Client: How does a small protein grip a site that combines an exposed strand edge, with backbone groups needing hydrogen bonds, and a greasy helix face bordered by charges? My target is a pentapeptide repeat-containing protein from Salmonella enterica.

Its sequence is: MNSADLSKILEEHKVWINSMRESGSRANLCGADLCDANLCDANLCGADLRGADLCGADLCGADLRGADLRGADLPDLTFVILGEKYFISITNGEYVRAGCQNHTVEKWRKYSKQEIAEMDGRKALKFYPRLLDIIDFYIGKGERPDWLTSKEYADEVTE

My starting minibinder, of 64 residues, is: RKPSFYLFLNPYFNEKTGKKVLEIQLGFYFEDPSDEEAEEIKKEVYELLKKIYPDYEIKINVLR

Co-folded model of the target and the binder:
């Protein structure tokens, strides 16, 4: 698939997302040859990627929420968790999306308590160590902020 | 380090057992892992998900 055809599909898909699915077209990339495609920061939310060949594709920062990846060939260093209530993706071994928040592994591991709280309050604070567990699982163990072991944090999330 | 793979999380409530269940479809690419490699990854995914969702019974189906 050439880049012009891909760009056209992605533009129609953007319209489909932005119109709340009333106009444009859902990206149909079923069985598509996307080998080495540049999909960095692409919005593939809800896209049909069944059986697509994504080997060598650049998916850094891509949004795959609700995408259908059954039978697709993913590029190296890609890990996606799909579900109705939870979406986590790790792309290029360095970008982590959790819901609407998309940051590098290094940034995720260095956030302050206040910064995490500003994302979604207590819900974000409670989920944050679980997100770090997911990152550690796929990427390997790394440092965590010291405030995660504080009494103030423990008191705030144990209610 | 790990190969690329994906998880589809499908939560439901089993009315017969009274337990919450998290059913997982685990899909691999393309250089299809050996049965031994797939089993090791399945075990690691199980341990991760049990830590994250301790109240769920975890069921993992590996897609081949």
């Amino acid at each position: 698939m050439n880049s012009a055809d891909l760009s056209k599909i992605l533009e129609e898909h953007k319209v489909w997302i932005n119109s709340m699915r009333e106009s444009g077209s859902r990206a149909n990339l079923c069985g598509a040859d996307l080998c080495d495609a540049n999909l960095c920061d692409a919005n593939l939310c809800g896209a049909d990627l069944r059986g697509a060949d994504l080997c060598g594709a650049d998916l850094c920062g891509a949004d795959l929420r609700g995408a259908d990846l059954r039978g697709a060939d993913l590029p190296d260093l890609t890990f996606v968790i799909l579900g109705e209530k939870y979406f986590i993706s790790i792309t290029n071994g360095e970008y982590v999306r959790a819901g609407c928040q998309n940051h590098t592994v290094e940034k995720w591991r260095k956030y302050s308590k206040q910064e995490i709280a500003e994302m979604d309050g207590r819900k974000a604070l409670k989920f944050y160590p679980r997100l770090l567990d997911i990152i550690d699982f796929y990427i390997g163990k790394g440092e965590r902020p010291d405030w995660l072991t504080s009494k103030e944090y423990a008191d705030e999330v144990t209610e | 380090r790990k190969p690329s793979f994906y998880l589809f999380l499908n939560p439901y409530f089993n009315e017969k057992t009274g337990k919450k269940v998290l059913e997982i479809q685990l899909g691999f690419y393309f250089e299809d892992p050996s049965d031994e490699e797939a089993e090791e990854i399945k075990k690691e995914v199980y341990e991760l998900l049990k830590k994250i969702y301790p109240d769920y019974e975890i069921k993992i189906n590996v897609l081949r």

Consultant: The binder's first strand pairs with the target backbone at T78, V80 and L82, while its helix lies against target R130, D133, I134 and F137. Every structure and binding effect here comes from computational prediction, and none is measured. Each candidate is compared with the template, meaning the best design so far.

Client: Would the E44V variant bind more weakly than the template, or more strongly?

Consultant: Much more weakly, the prediction says. E44, on the binder helix, only grazes target F137, and with valine no reliable complex emerges. So slight a contact explains little, though valine's low helix propensity may matter.

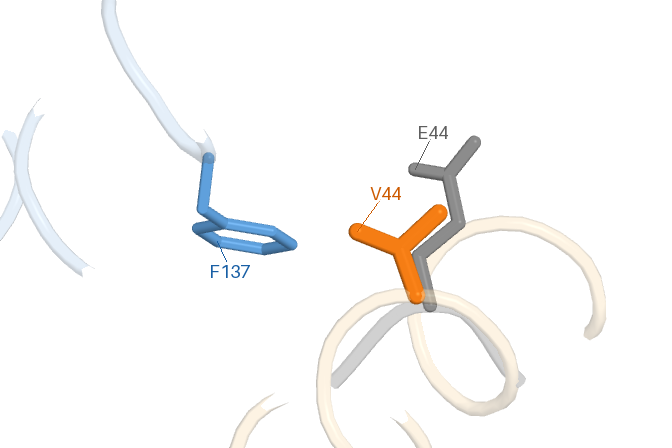
E44V beside target F137, with the old side chain gray, the new one orange and target residues blue. Dashes in these pictures mark polar contacts in a single prediction; only those that persist from model to model count as bonds in the text.

Client: Does Y53F help, hurt or make no difference?

Consultant: It hurts predicted binding badly. Y53 sits in a binder loop with no steady target contact, yet removing its hydroxyl leaves the binder's placement uncertain. The starting contacts do not account for that.

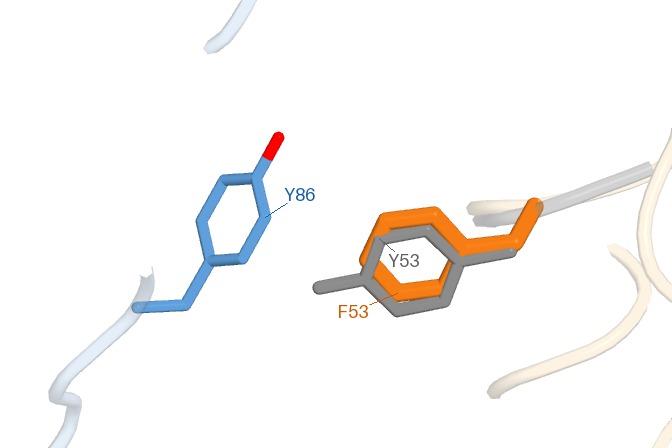
Y53F with target Y86.

Client: If we make K51D, do we lose affinity?

Consultant: Yes, predicted affinity falls steeply. K51, on the binder helix, forms a salt bridge with target D133, and the aspartate candidate has no dependable binding mode. It probably turns that attraction into repulsion between acids.

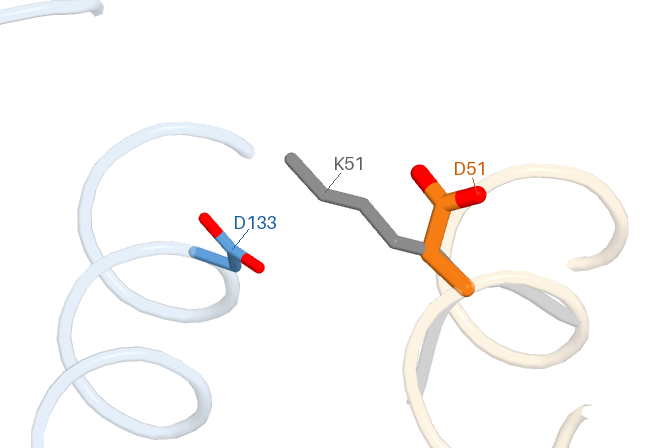
K51D with target D133.

Client: Would F5A be worth keeping?

Consultant: No, modelled binding declines sharply. F5, in the binder's first strand, makes backbone hydrogen bonds with target T78 and V80 and nests its ring among F79, F137 and Y138. Alanine gives no settled complex, presumably because a methyl cannot fill that aromatic pocket.

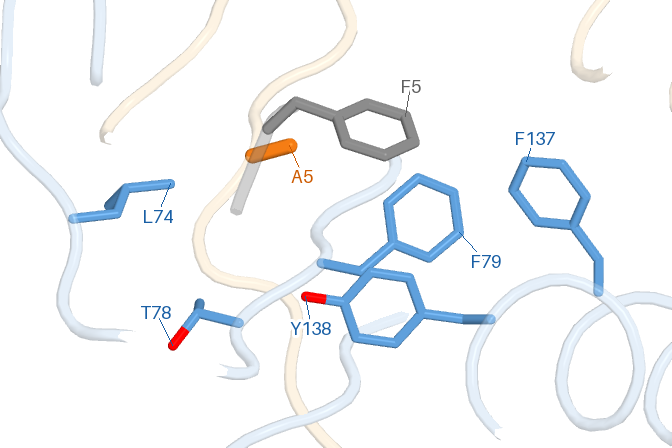
F5A among target T78, F79, F137 and Y138.

Client: Would V45W make binding weaker or stronger?

Consultant: Far weaker, by prediction. V45, on the binder helix, just brushes target F137, and with tryptophan the docking becomes unreliable. The large indole may need more room than there is between the helices.

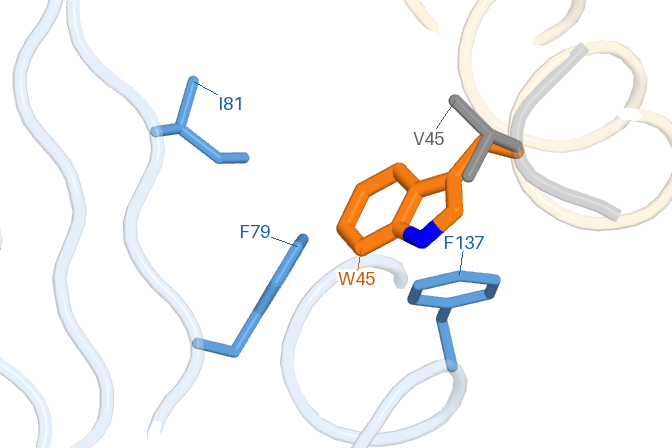
V45W with target F79, I81 and F137.

Client: How do you rate Y6H?

Consultant: It is predicted to hurt greatly. Y6, in the binder's first strand, rests against target V80, while the histidine candidate cannot be placed with confidence. A smaller, more polar ring probably covers that valine less well.

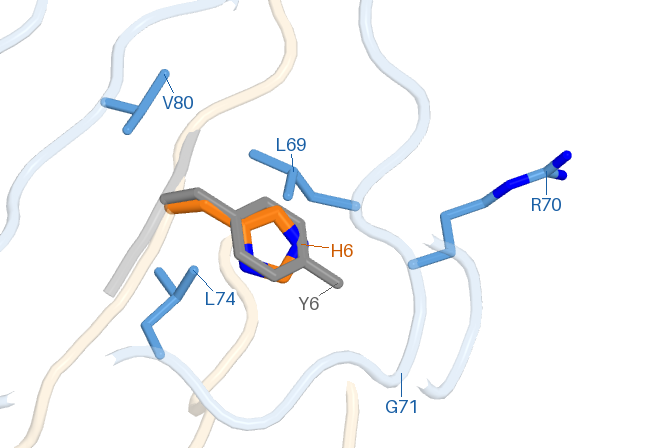
Y6H with target L69, L74 and V80.

Client: Does K51R cost us affinity?

Consultant: No, predicted affinity stays about the same. Arginine retains the salt bridge with target D133, though without lysine's close packing there. Together with K51D, this suggests that the positive charge is what counts. With no gain, the template keeps lysine.

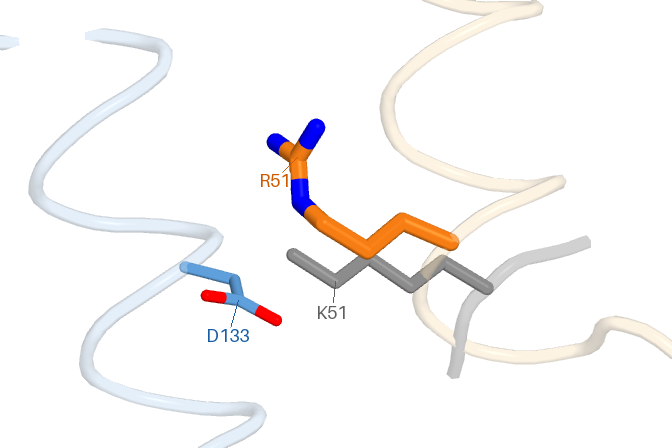
K51R with target D133.

Client: If we adopt F8Q, is it worth keeping?

Consultant: Yes, computed binding improves, and this candidate becomes the template. F8, in the binder's first strand, lies against target R70 and L82; glutamine keeps only the L82 contact. A polar amide may suit this spot better than a bulky ring, although the contacts alone do not explain the gain.

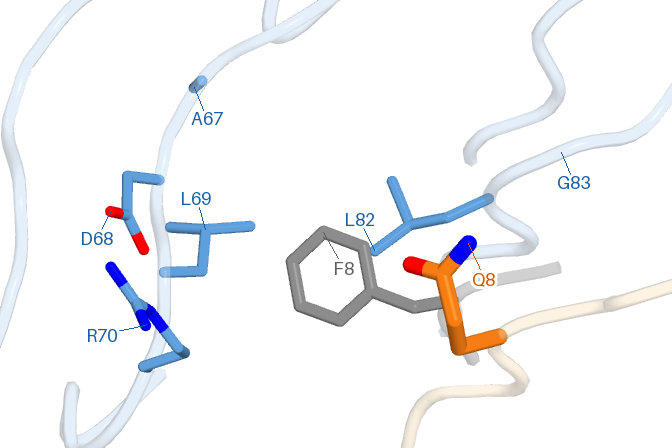
F8Q with target R70, L82 and G83.

Client: Would K2H bind more weakly or more strongly than that template?

Consultant: Much more weakly, as modelled. K2, in the binder's opening loop, hydrogen-bonds to the backbone of target F137 and lies along F137 and Y138. Histidine touches only Y138 and bonds to its backbone instead. Binder Y53 gains a hydrogen bond to target R130, but that apparently cannot make up for losing lysine's reach to F137.

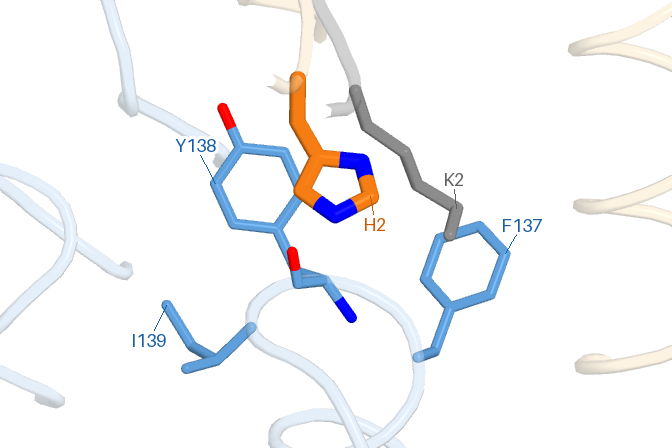
K2H with target F137, Y138 and I139.

Client: Is L7Y helpful, harmful or neutral?

Consultant: Very harmful, in the prediction. L7, in the binder's first strand, pairs with the backbone of target V80 and L82, and its side chain meets F79. Tyrosine yields no trustworthy arrangement, perhaps because its longer, polar-tipped ring pushes the strands apart.

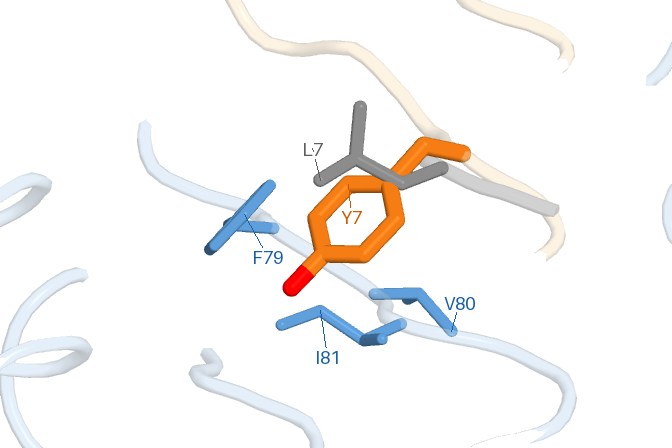
L7Y with target F79, V80 and I81.

Client: Do we lose affinity with L48Q?

Consultant: Yes, a large loss is expected. L48, on the binder helix, presses against target D133 and F137, and with glutamine the complex is poorly defined. An amide is probably a poor replacement for hydrocarbon beside that phenyl ring.

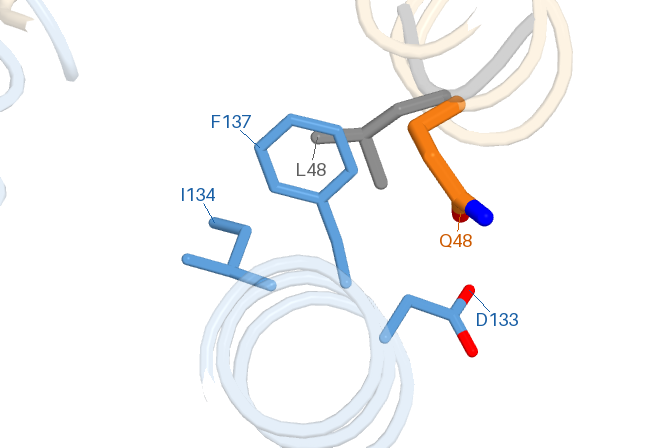
L48Q with target D133, I134 and F137.

Client: Is P3V a substitution to keep?

Consultant: No, predicted binding drops heavily. P3, in the binder's opening loop, hydrogen-bonds through its backbone to target Y138, and the valine candidate finds no clear position. Proline's ring may hold the backbone in the shape that bond needs.

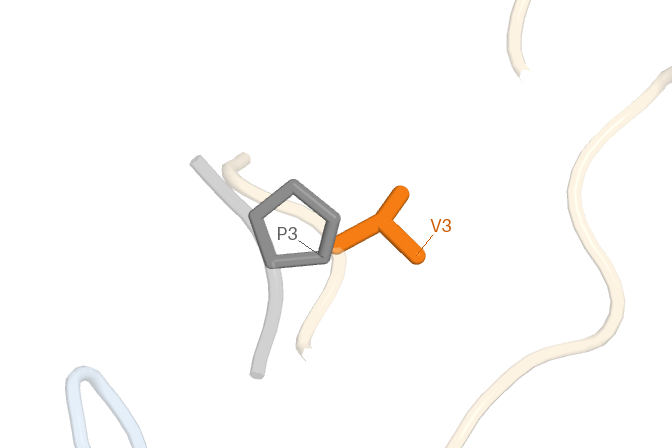
P3V in close-up, with no target residue near enough to draw.

Client: Is binding weaker or stronger with F5Y?

Consultant: Far weaker, as computed. Binder F5 sits among target F79, F137 and Y138, and adding a hydroxyl leaves no convincing fit. Taken with F5A, this suggests a pocket that needs filling but has no room or partner for an extra polar group.

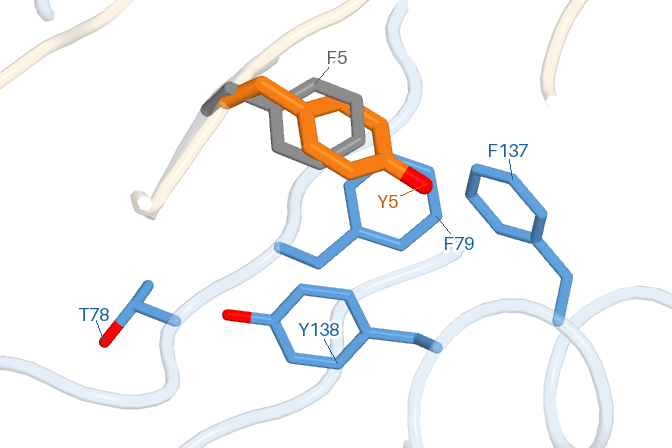
F5Y among target T78, F79, F137 and Y138.

Client: Does S4D help or hurt, if either?

Consultant: It hurts modelled binding severely. S4, just before the binder's first strand, hydrogen-bonds to the backbone of target P75, L77 and T78. With aspartate the docking is uncertain. Serine's small hydroxyl can donate a hydrogen bond, whereas a carboxylate cannot and would likely repel nearby carbonyl oxygens.

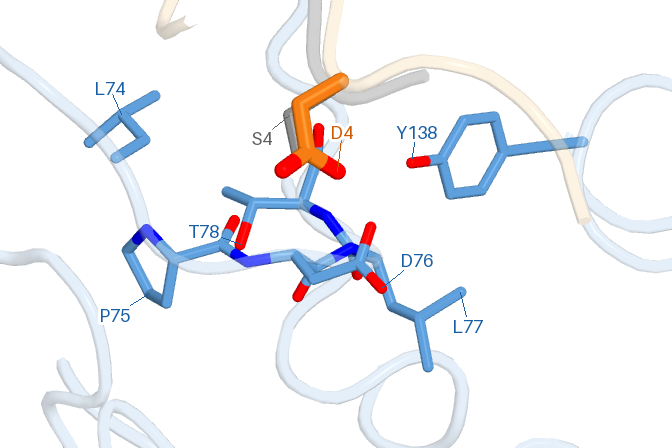
S4D with target P75, D76, L77 and T78.

Client: If we make E31K, does affinity fall?

Consultant: No, predicted affinity rises, and K31 joins Q8 in the template. Neither glutamate nor lysine makes a steady target contact from this binder loop at this stage. Target D73 is nearby, so a better match of charges is a plausible reason.

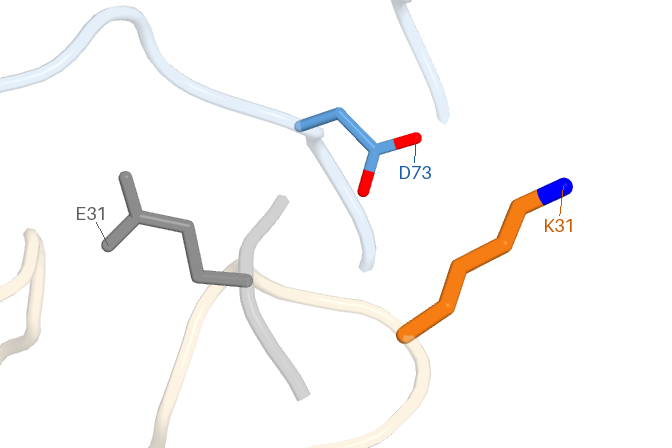
E31K with target D73.

Client: Would I52N be worth adopting?

Consultant: No, computed binding is much poorer. I52, on the binder helix, leans against target R130, and asparagine leaves the binding mode unresolved. Isoleucine may cover the hydrocarbon stretch of that arginine in a way a short amide cannot.

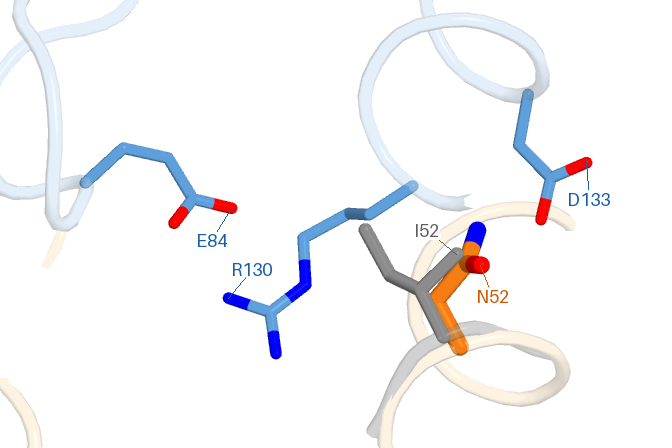
I52N with target E84, R130 and D133.

Client: Would E44W weaken or strengthen binding?

Consultant: It is predicted to weaken it greatly. Binder E44 only skims target F137, and tryptophan gives no reliable complex. Since valine also fares badly, this helix position may favor a charged, water-facing side chain, though the contacts do not establish that.

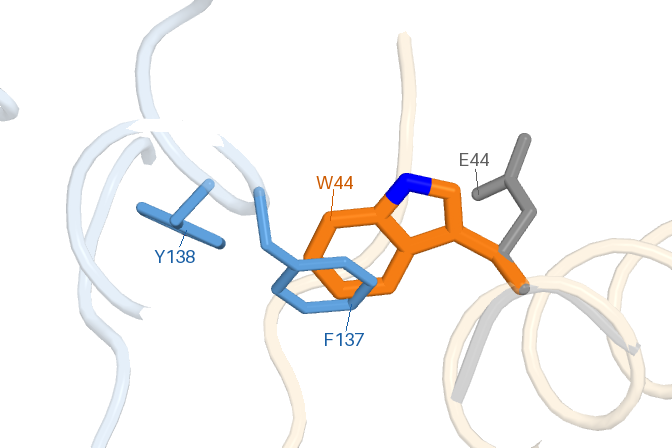
E44W with target F137 and Y138.

Client: What is your rating of A38I?

Consultant: It helps predicted binding a great deal, so it enters the template. Neither alanine nor isoleucine at this binder helix position holds a target contact. Elsewhere, binder Y29 gains a backbone-to-backbone hydrogen bond with target L74. The larger side chain may improve the binder's internal packing and so position that loop.

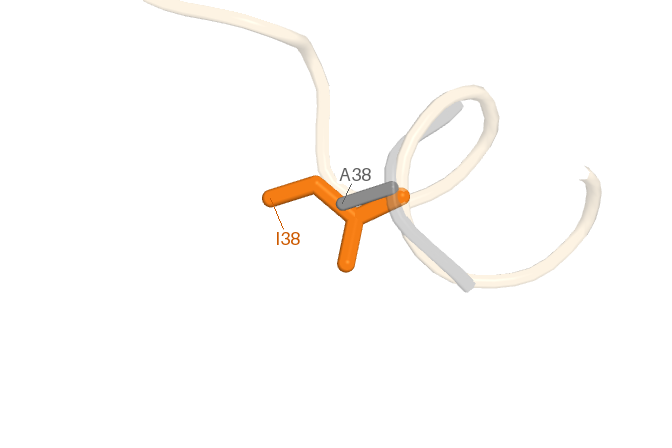
A38I in close-up, with no target residue near enough to draw.

Client: Do we give up affinity with L9V?

Consultant: Yes, expected affinity falls a long way. L9, in the binder's first strand, pairs with the backbone of target L82 and touches I81, G83 and E84. The valine candidate has no well-defined placement. Valine generally suits strands, so its shorter reach is the likelier problem.

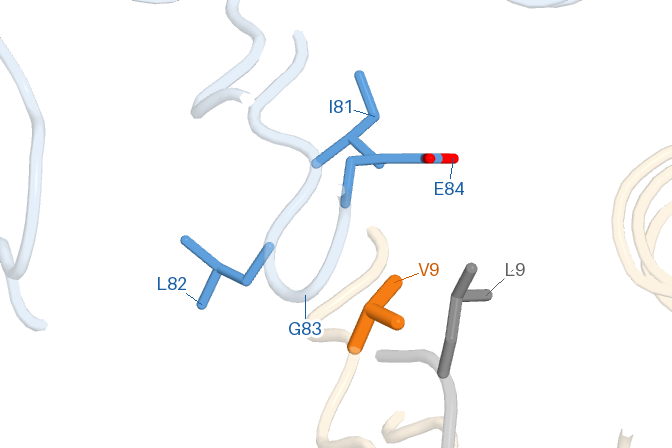
L9V with target I81, L82, G83 and E84.

Client: Which design comes out best overall?

Consultant: The one carrying F8Q, E31K and A38I, which is predicted to bind far better than the start.

Its sequence is: RKPSFYLQLNPYFNEKTGKKVLEIQLGFYFKDPSDEEIEEIKKEVYELLKKIYPDYEIKINVLR

Its interface is modelled with confidence. Here binder K31 forms a salt bridge with target D73, and binder Y53 hydrogen-bonds to target E84 and R130. Those contacts may help explain the benefit of E31K and the cost of Y53F.

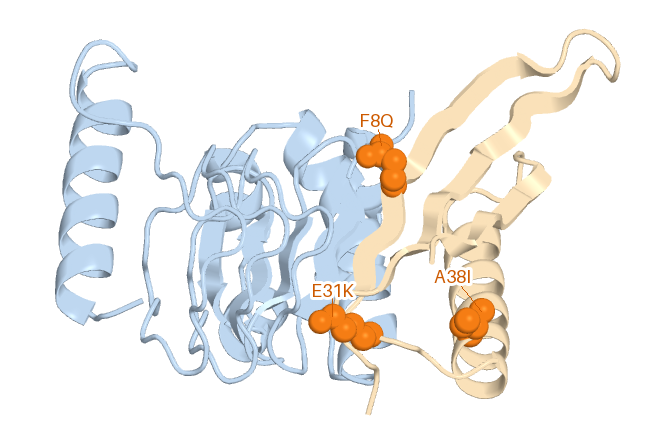
The whole final complex, with the target pale blue, the binder pale orange and side chains that differ from the start as orange spheres.

Client: So what does this target want from a binder?

Consultant: The predictions favor a strand that pairs with target T78, V80 and L82 and carries closely fitted side chains: phenylalanine at binder position 5 for the aromatic pocket, tyrosine at 6, and leucines at 7 and 9. Glutamine is preferred to phenylalanine at 8. Leading into that strand, they favor the binder's long K2, rigid P3 and small, hydrogen-bonding S4.

On the binder helix, they favor aliphatic L48 and I52, a compact V45, and lysine or arginine at 51 opposite target D133. Support comes from binder I38, E44, the positive charge of K31 and the hydroxyl of Y53, so positions with little initial contact deserve attention too.

They argue against acids at binder positions 4 and 51, amides at 48 and 52, bulky rings at 7 and 45, hydrophobic replacements at 44, and either shrinking F5 or giving it a hydroxyl.